# Design review: a nanobody against a Fistulifera solaris lipocalin

The target is the apolipoprotein D and lipocalin family protein from Fistulifera solaris.

Target sequence: MMMNGLMRPYFLLFSAALCCAPANARLFGNSCTKIETPDDFDVDKYIEKSWYIQRQQTNTYQPEDDLYCIVATYSKEGDRQWGRRAITVRNYANSGAVNGPSPNGDFKLCATPRFRFRKPAELRVAPCYVPASLGGDYWVVAFDPDYEWAIVTAGQPDQEGACSEDSSLCTLREDCKIGFLPCVGNGQGLWFFTRAQSPDPSTIDAMEAKALELGICTANMKDVVHEGCNYDGATLK

Starting nanobody, numbered sequentially rather than by an antibody scheme: QVQLQESGGGLVQPGGSLRLSCAASGTKRILPYLGWYRQAPGKERELVASITPRDTTYYAESVEGRFTISRDNVKNTLYLQMNSLKPEDTAMYYCRDEPSGSWGQGTQVTVSS

Predicted starting complex, target first:
Amino acid sequence: MMMNGLMRPYFLLFSAALCCAPANARLFGNSCTKIETPDDFDVDKYIEKSWYIQRQQTNTYQPEDDLYCIVATYSKEGDRQWGRRAITVRNYANSGAVNGPSPNGDFKLCATPRFRFRKPAELRVAPCYVPASLGGDYWVVAFDPDYEWAIVTAGQPDQEGACSEDSSLCTLREDCKIGFLPCVGNGQGLWFFTRAQSPDPSTIDAMEAKALELGICTANMKDVVHEGCNYDGATLK
Amino acid sequence: QVQLQESGGGLVQPGGSLRLSCAASGTKRILPYLGWYRQAPGKERELVASITPRDTTYYAESVEGRFTISRDNVKNTLYLQMNSLKPEDTAMYYCRDEPSGSWGQGTQVTVSS
Repeated sequence: MMMNGLMRPYFLLFSAALCCAPANARLFGNSCTKIETPDDFDVDKYIEKSWYIQRQQTNTYQPEDDLYCIVATYSKEGDRQWGRRAITVRNYANSGAVNGPSPNGDFKLCATPRFRFRKPAELRVAPCYVPASLGGDYWVVAFDPDYEWAIVTAGQPDQEGACSEDSSLCTLREDCKIGFLPCVGNGQGLWFFTRAQSPDPSTIDAMEAKALELGICTANMKDVVHEGCNYDGATLK
Repeated sequence: QVQLQESGGGLVQPGGSLRLSCAASGTKRILPYLGWYRQAPGKERELVASITPRDTTYYAESVEGRFTISRDNVKNTLYLQMNSLKPEDTAMYYCRDEPSGSWGQGTQVTVSS
């Protein structure tokens, strides 16, 4: 059987082949919806409290078995990186189980705005000893007006393609039938943030709907386990 | 949990080359932020090179253009290719998993003048 990362036709398919094949490339050309970040983003409100990660894409360094008790905490430090004020980033997680090992220890990254006076929700993130220009993209692509939730990407979604070979999410989305599919992202990350440890399911549903509206496919996102977490060492605020 | 083992050090003449390896064990995940450090006798440990999840690399000024950091995610191994070696490069070389703070035991590089 032929297998590739984006073409796994041997899993259950729940919608027309257009949804779960590289339909964008075959039918209508290859363009992702370009995402614009919110101009009314206030970084001071954003970093005021910790964020619980409720859903995220997995990747080679954070597989599904490591999705436990994940919290991000941001602070403005007195020190500057490269003459600009940096935001320290503390990512807490458990590996293997609720309250399992915390592989990130005290490690901090530094987030720096890409621009001084525009696109305030577009930042770069790198280890604090690395120049900001070498950082990875960090975009807050949507947020609740009261900062109760946020959607974060690692930059512009740029991977056109079929829905995942695990097409169950395609059957949940009517847009899989229209010939332009939401882009899967750029392989570097997608996160759903909430202030609540255990938000109402309607909050998650609203975030899913918002992601779709923006042209972001959530097919590869997995739930993070928060029940029973003690967040020991997370430095919650 | 993460265990790191350096290898590939040795004695080399000025202008020579060495390739250091750092094998990671005790984890099945790819380590996202890795670095090479060195410590010369009587000096503090210093960053030599680092690599990010996106394979963006950063080098200390003293080694830029001569050293190359890379990794093999299949083997879970970090590399440092060191070319045009100078006596000033003589040090114990360590790899580090930046998030966990874990260090290897080190491998000695000696550049004899």

Every structure and binding outcome here is predicted by computation, not measured.

## I30V and T56R

The first mutant makes two swaps in the starting design, the initial reference. In the binder's CDR1, I30 rests against target T60 and Y61, while in CDR2, T56 lies on target L134.

As far as predicted binding goes, the pair is beneficial, and this mutant becomes the reference. V30 keeps both neighbours and adds a backbone-to-backbone hydrogen bond with target T60. R56 reaches the backbone of target G135 with a hydrogen bond, while binder S100 loses its backbone bond to target P103. Either new bond could explain the gain.

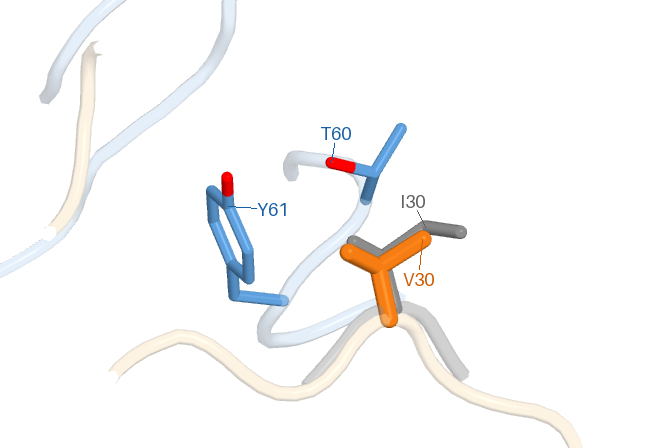
I30V beside target T60 and Y61, with the old side chain gray, the new one orange and target residues blue. In every panel, a dashed line is a polar contact in that particular model; a bond that most other predictions lack is treated as absent in the text.

## R29Y and P53N

Binder R29, in CDR1, leans on target P103, and P53, in CDR2, sits against target Y61.

With R29Y and P53N, predicted binding weakens sharply, and the reference stands. Y29 moves to target P63 and hydrogen-bonds to D65, and N53 hydrogen-bonds to target Y61. However, binder V30 and R71 lose their contacts with Y61, and binder T52 leaves target P127. The new polar bonds apparently do not repay the disturbance around them.

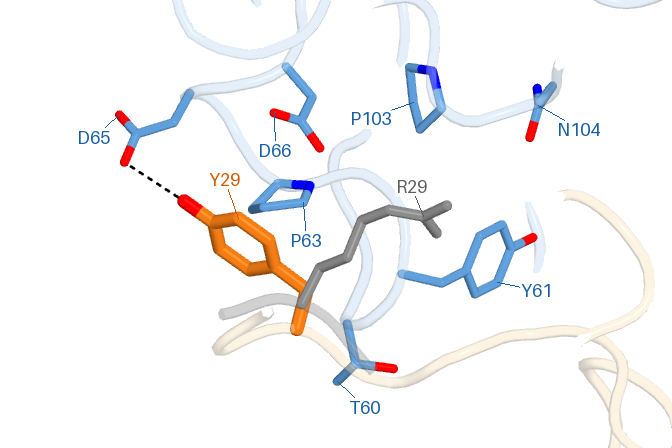
R29Y with target P63, D65, D66 and P103.

## R54G

This swap removes a CDR2 side chain that lies against target Q188 and hydrogen-bonds to it.

As I read the prediction, R54G is a gain for binding, and it joins the reference. G54 only grazes target Y61, so the contacts do not explain the result. Glycine may let the loop turn more comfortably, or holding the long arginine in place may cost more than its bond returns.

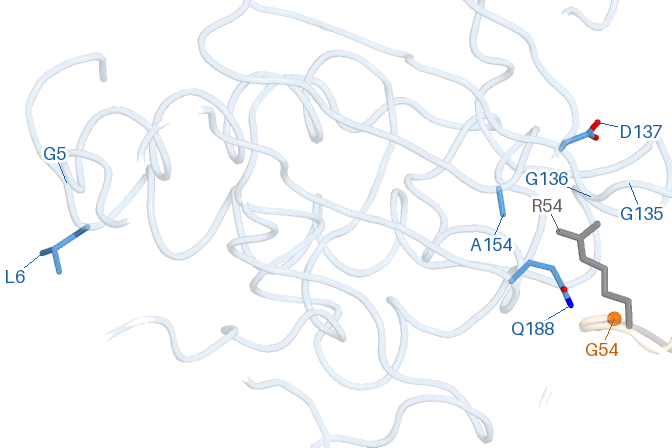
R54G with target D137, A154 and Q188.

## S50Y and Y58P

Both swaps fall in CDR2. S50 just brushes target Y129 and V130, whereas Y58 spreads across a hydrophobic patch of target W82, V130, P131 and L134.

The binder bearing S50Y and Y58P is predicted to underperform the reference by a wide margin and is dropped. It cannot be placed reliably on the target, so there are no new contacts to read. Proline removes a broad ring and restricts the backbone, and tyrosine may crowd position 50; either could be responsible.

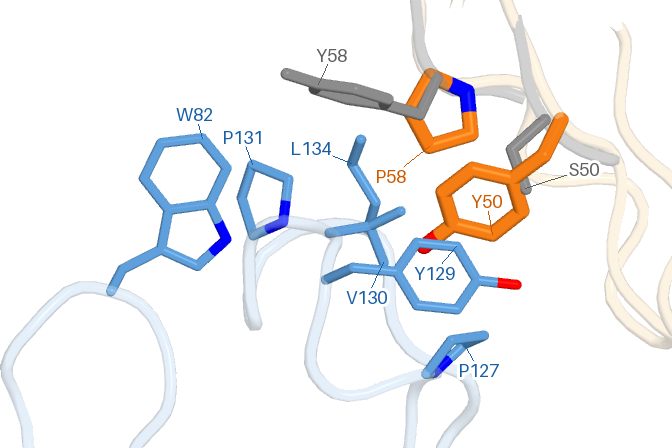
S50Y and Y58P laid onto the earlier design's pose, with target W82, Y129, V130, P131 and L134.

## D55L

Binder D55, in CDR2, makes only glancing contact with target Y61.

For modelled binding, D55L is detrimental, so aspartate stays. The leucine finds no consistent partner on the target, and the contacts offer little explanation. Aspartate often stabilizes tight turns and may help shape this loop.

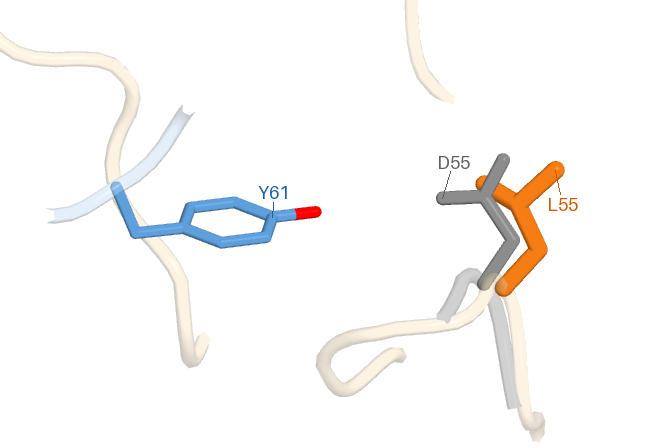
D55L near target Y61.

## R56F and Y58T

In CDR2, R56 lies against target G135, and Y58 covers target W82, V130, P131 and L134.

With R56F and Y58T, computed binding falls steeply, and neither is kept. F56 hardly reaches target L134, and T58 holds target V130 and L134 but gives up W82 and P131. Threonine is probably too small to span the patch, though losing the arginine may matter as well.

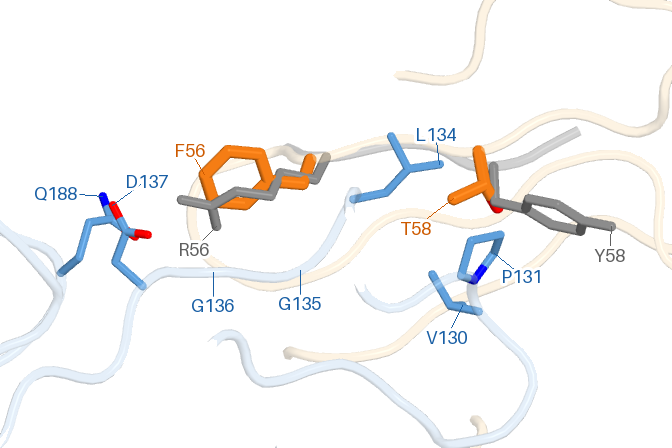
R56F and Y58T with target V130, P131, L134 and G135.

## Y33W and E98D

Binder Y33, in CDR1, nestles among target F107, L109 and P127. E98, in CDR3, lies along target F107 and Y129.

The way I see it, Y33W with E98D is a large loss for predicted binding, and the reference is unchanged. W33 keeps the old partners and adds target A126, and D98 keeps its own and hydrogen-bonds to target Y129. Binder T52, though, comes away from target P127. The bulkier indole may wedge the surfaces apart, but the shorter acid cannot be cleared of blame.

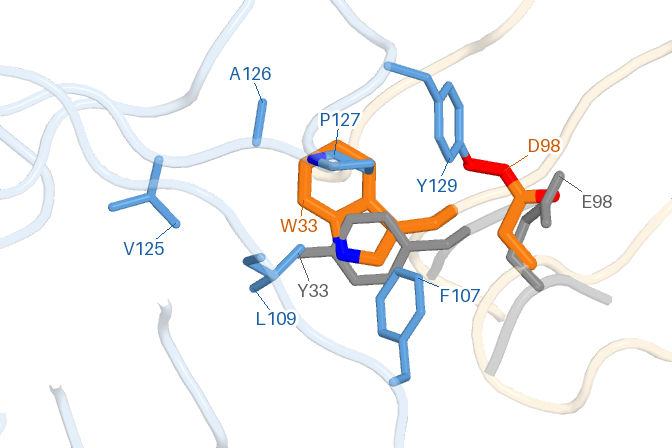
Y33W and E98D with target F107, L109, A126, P127 and Y129.

## Y58F

This swap takes the hydroxyl off the CDR2 ring that covers target W82, V130, P131 and L134.

The binder bearing Y58F is expected to perform like the reference, which retains tyrosine. F58 meets the same residues, suggesting that the ring does the work and the hydroxyl is dispensable.

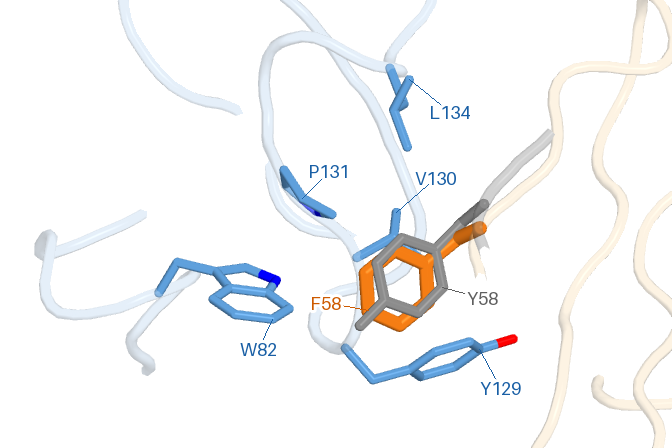
Y58F with target W82, V130, P131 and L134.

## R56D and T57S

These swaps reverse the charge of R56, which rests on target G135, and trim its CDR2 neighbour T57, which skims target L134.

Where predicted binding is concerned, the pair is detrimental and is set aside. D56 loses target G135 and only brushes L134, as does S57. Aspartate is short and cannot donate a hydrogen bond to a backbone carbonyl, which makes it the likelier cause, although the swaps are not separated.

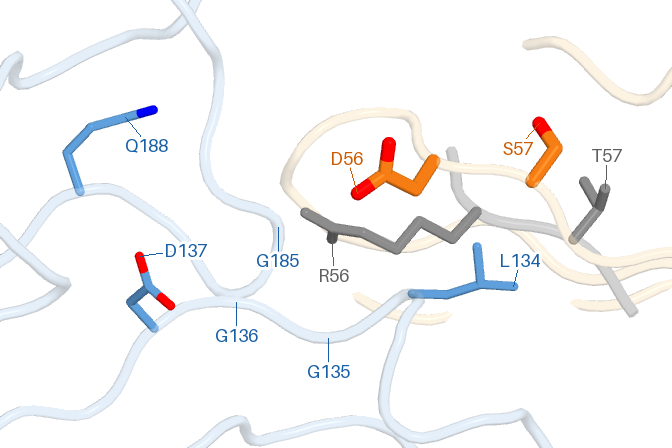
R56D and T57S with target L134, G135 and D137.

## E98L

Binder E98 runs from CDR3 alongside the aromatic rings of target F107 and Y129.

With E98L, modelled binding weakens, so glutamate remains. Leucine touches the same rings, leaving no obvious cause in the contacts. Glutamate hydrogen-bonds to target Y129 in the starting design, so a polar tip at that reach may suit this spot better than a branched hydrocarbon.

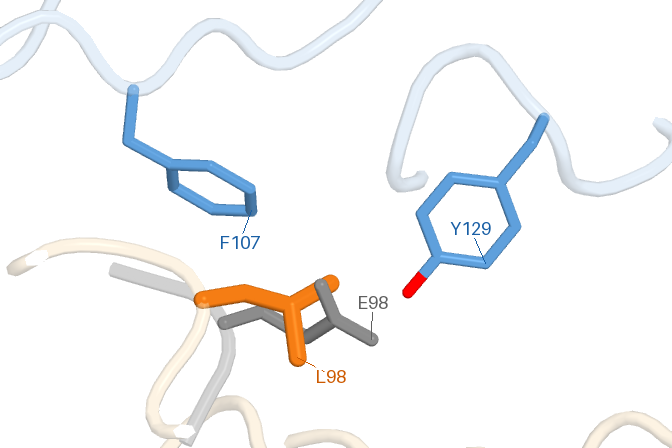
E98L with target F107 and Y129.

## R29V and R56K

This mutant replaces two binder arginines: R29 in CDR1, which contacts target P103, and R56 in CDR2, which contacts target G135.

I read the pair as a heavy loss for predicted binding, and it is not carried forward. K56 lies on target L134 and hydrogen-bonds to the G135 backbone, while V29 leaves target P103 for Y61 and P63. Since lysine preserves much of arginine's role, suspicion falls on position 29.

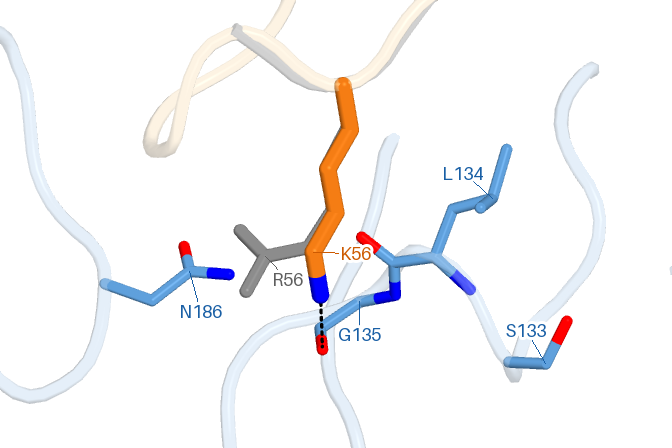
R56K with target L134, G135 and N186, the old binder laid onto the new pose.

## S50A and Y58F

Each swap removes a CDR2 hydroxyl. S50 is in faint contact with target Y129 and V130, and Y58 sits on target W82, V130, P131 and L134.

In the prediction, the binder bearing both performs like the reference and does not replace it. A50 and F58 reproduce the old contacts, and binder R56 picks up target L134. Neither hydroxyl seems necessary.

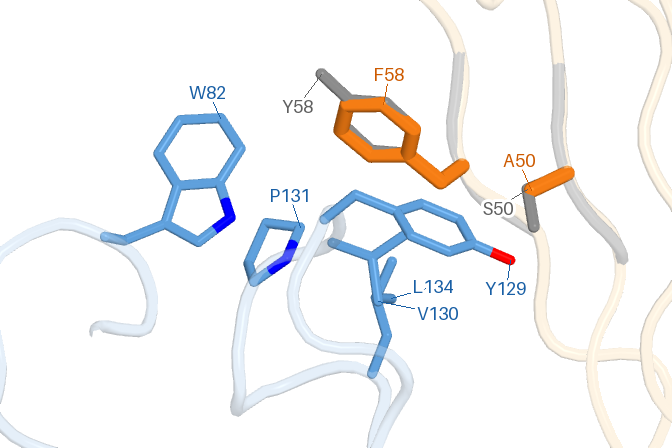
S50A and Y58F with target W82, Y129, V130, P131 and L134, the old binder laid onto the new pose.

## V30I

This swap restores the starting residue in CDR1, where V30 rests against target T60 and Y61.

As far as computed binding goes, V30I is neutral, and valine stays. Isoleucine touches the same pair, so either branched side chain appears to fit. That points to T56R as the likelier source of the first mutant's gain, although the background now includes R54G.

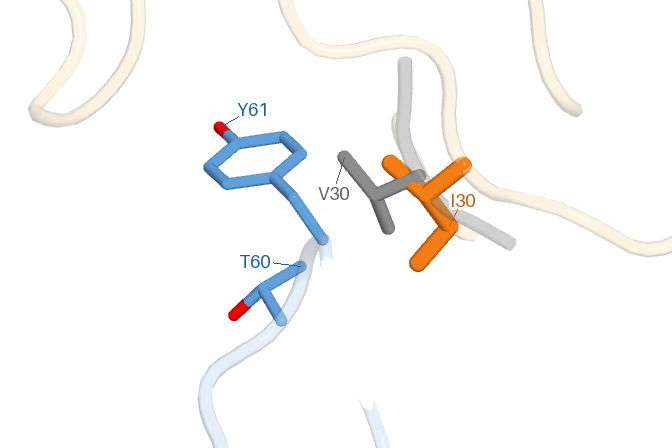
V30I with target T60 and Y61.

## R56K

Here lysine alone replaces the CDR2 arginine that lies against target G135.

With R56K, predicted binding holds steady, and the reference keeps arginine. K56 again contacts target L134 and bonds to the G135 backbone, so either long, positive side chain seems to serve. By implication, R29V accounts for most of the loss when the two swaps are combined.

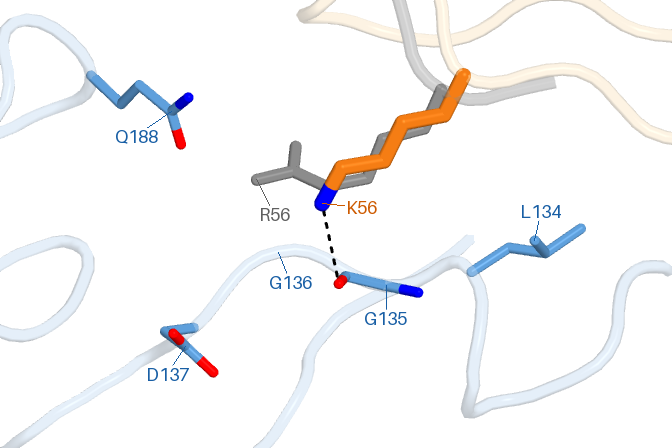
R56K with target L134, G135, G136 and D137.

## S50Y

On its own, this swap puts a large ring in place of the CDR2 serine that lightly touches target Y129 and V130.

To my eye, S50Y is a major loss for modelled binding, and serine stays. Once more the binder has no reliable placement. Since alanine is tolerated, the light contact probably marks a tight space with no room for a ring. This swap could account for the whole loss seen with S50Y and Y58P, leaving the proline's own effect unknown.

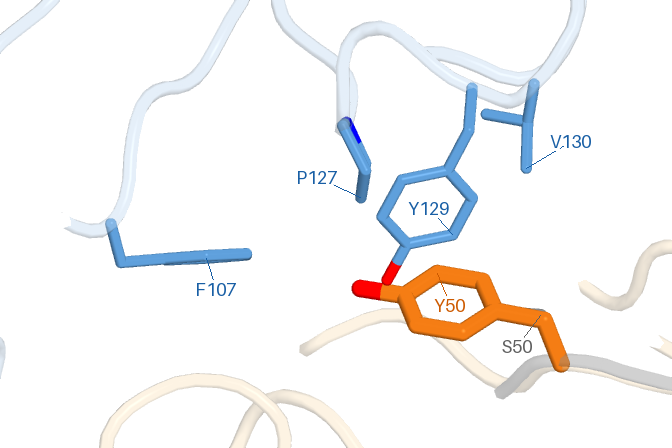
S50Y laid onto the earlier design's pose, with target F107, P127, Y129 and V130.

## R56Q

Glutamine replaces R56, the CDR2 residue against target G135, keeping a hydrogen-bond donor but removing the charge.

The binder bearing R56Q is predicted to underperform the reference and is not kept. Q56 settles on target L134 instead of G135, and the binder shifts on the target. Set beside the lysine result, this suggests that reach, positive charge or both matter here.

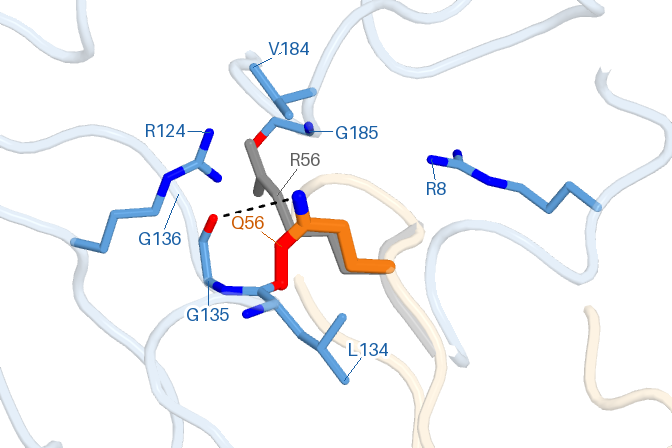
R56Q with target L134, G135 and G136, the old binder laid onto the new pose.

## Y33F and T52F

Binder Y33, in CDR1, sits among target F107, L109 and P127, and T52, in CDR2, touches that same proline.

For predicted binding, Y33F with T52F is beneficial, and the mutant becomes the reference. F33 keeps the tyrosine's partners, while F52 extends from target P127 to V130 and L134. The wider hydrophobic coverage at position 52 is a plausible cause, but neither swap is tested alone.

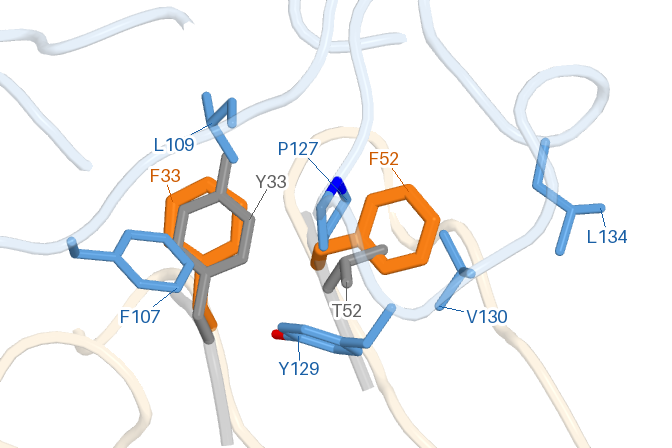
Y33F and T52F with target F107, L109, P127, V130 and L134.

## The resulting design

The best design carries I30V, Y33F, T52F, R54G and T56R. It is predicted to bind far better than the start, with a confidently modelled interface.

Final sequence: QVQLQESGGGLVQPGGSLRLSCAASGTKRVLPFLGWYRQAPGKERELVASIFPGDRTYYAESVEGRFTISRDNVKNTLYLQMNSLKPEDTAMYYCRDEPSGSWGQGTQVTVSS

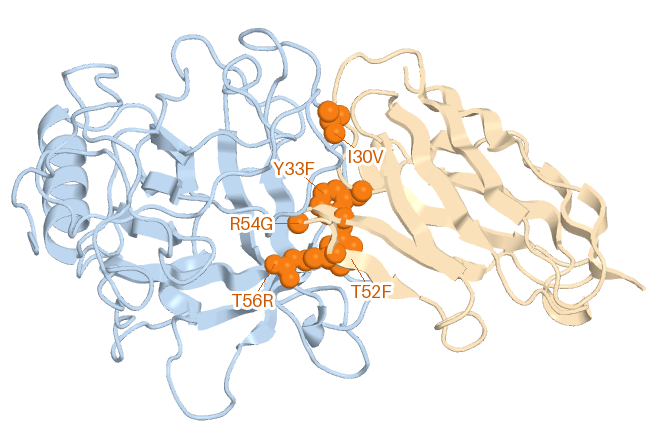
The whole final complex, with the target pale blue, the binder pale orange and side chains that differ from the start as orange spheres.

## What this target wants

The predictions favor aromatic rings over a largely hydrophobic site built mostly from loops. Binder F33 covers target F107, L109 and P127; binder F52 bridges target P127, V130 and L134; and tyrosine or phenylalanine at binder 58 spans target W82, V130, P131 and L134.

Around that core, they favor arginine or lysine at binder 56 to reach the target G135 backbone, arginine at 29 beside target P103, and glutamate at 98 along target F107 and Y129. Target Y61 is held by valine or isoleucine at binder 30, together with binder P32, P53 and R71. CDR2 fares best with serine or alanine at 50, glycine at 54 and aspartate at 55.

The predictions disfavor a bulky ring at binder 50, shorter uncharged or acidic residues at 56, valine at 29, and leucine at 55 or 98. R29Y, P53N, Y33W, E98D, Y58T and Y58P appear only in losing pairs, so they call for caution without individual verdicts. New hydrogen bonds are not favored where they come at the cost of existing packing.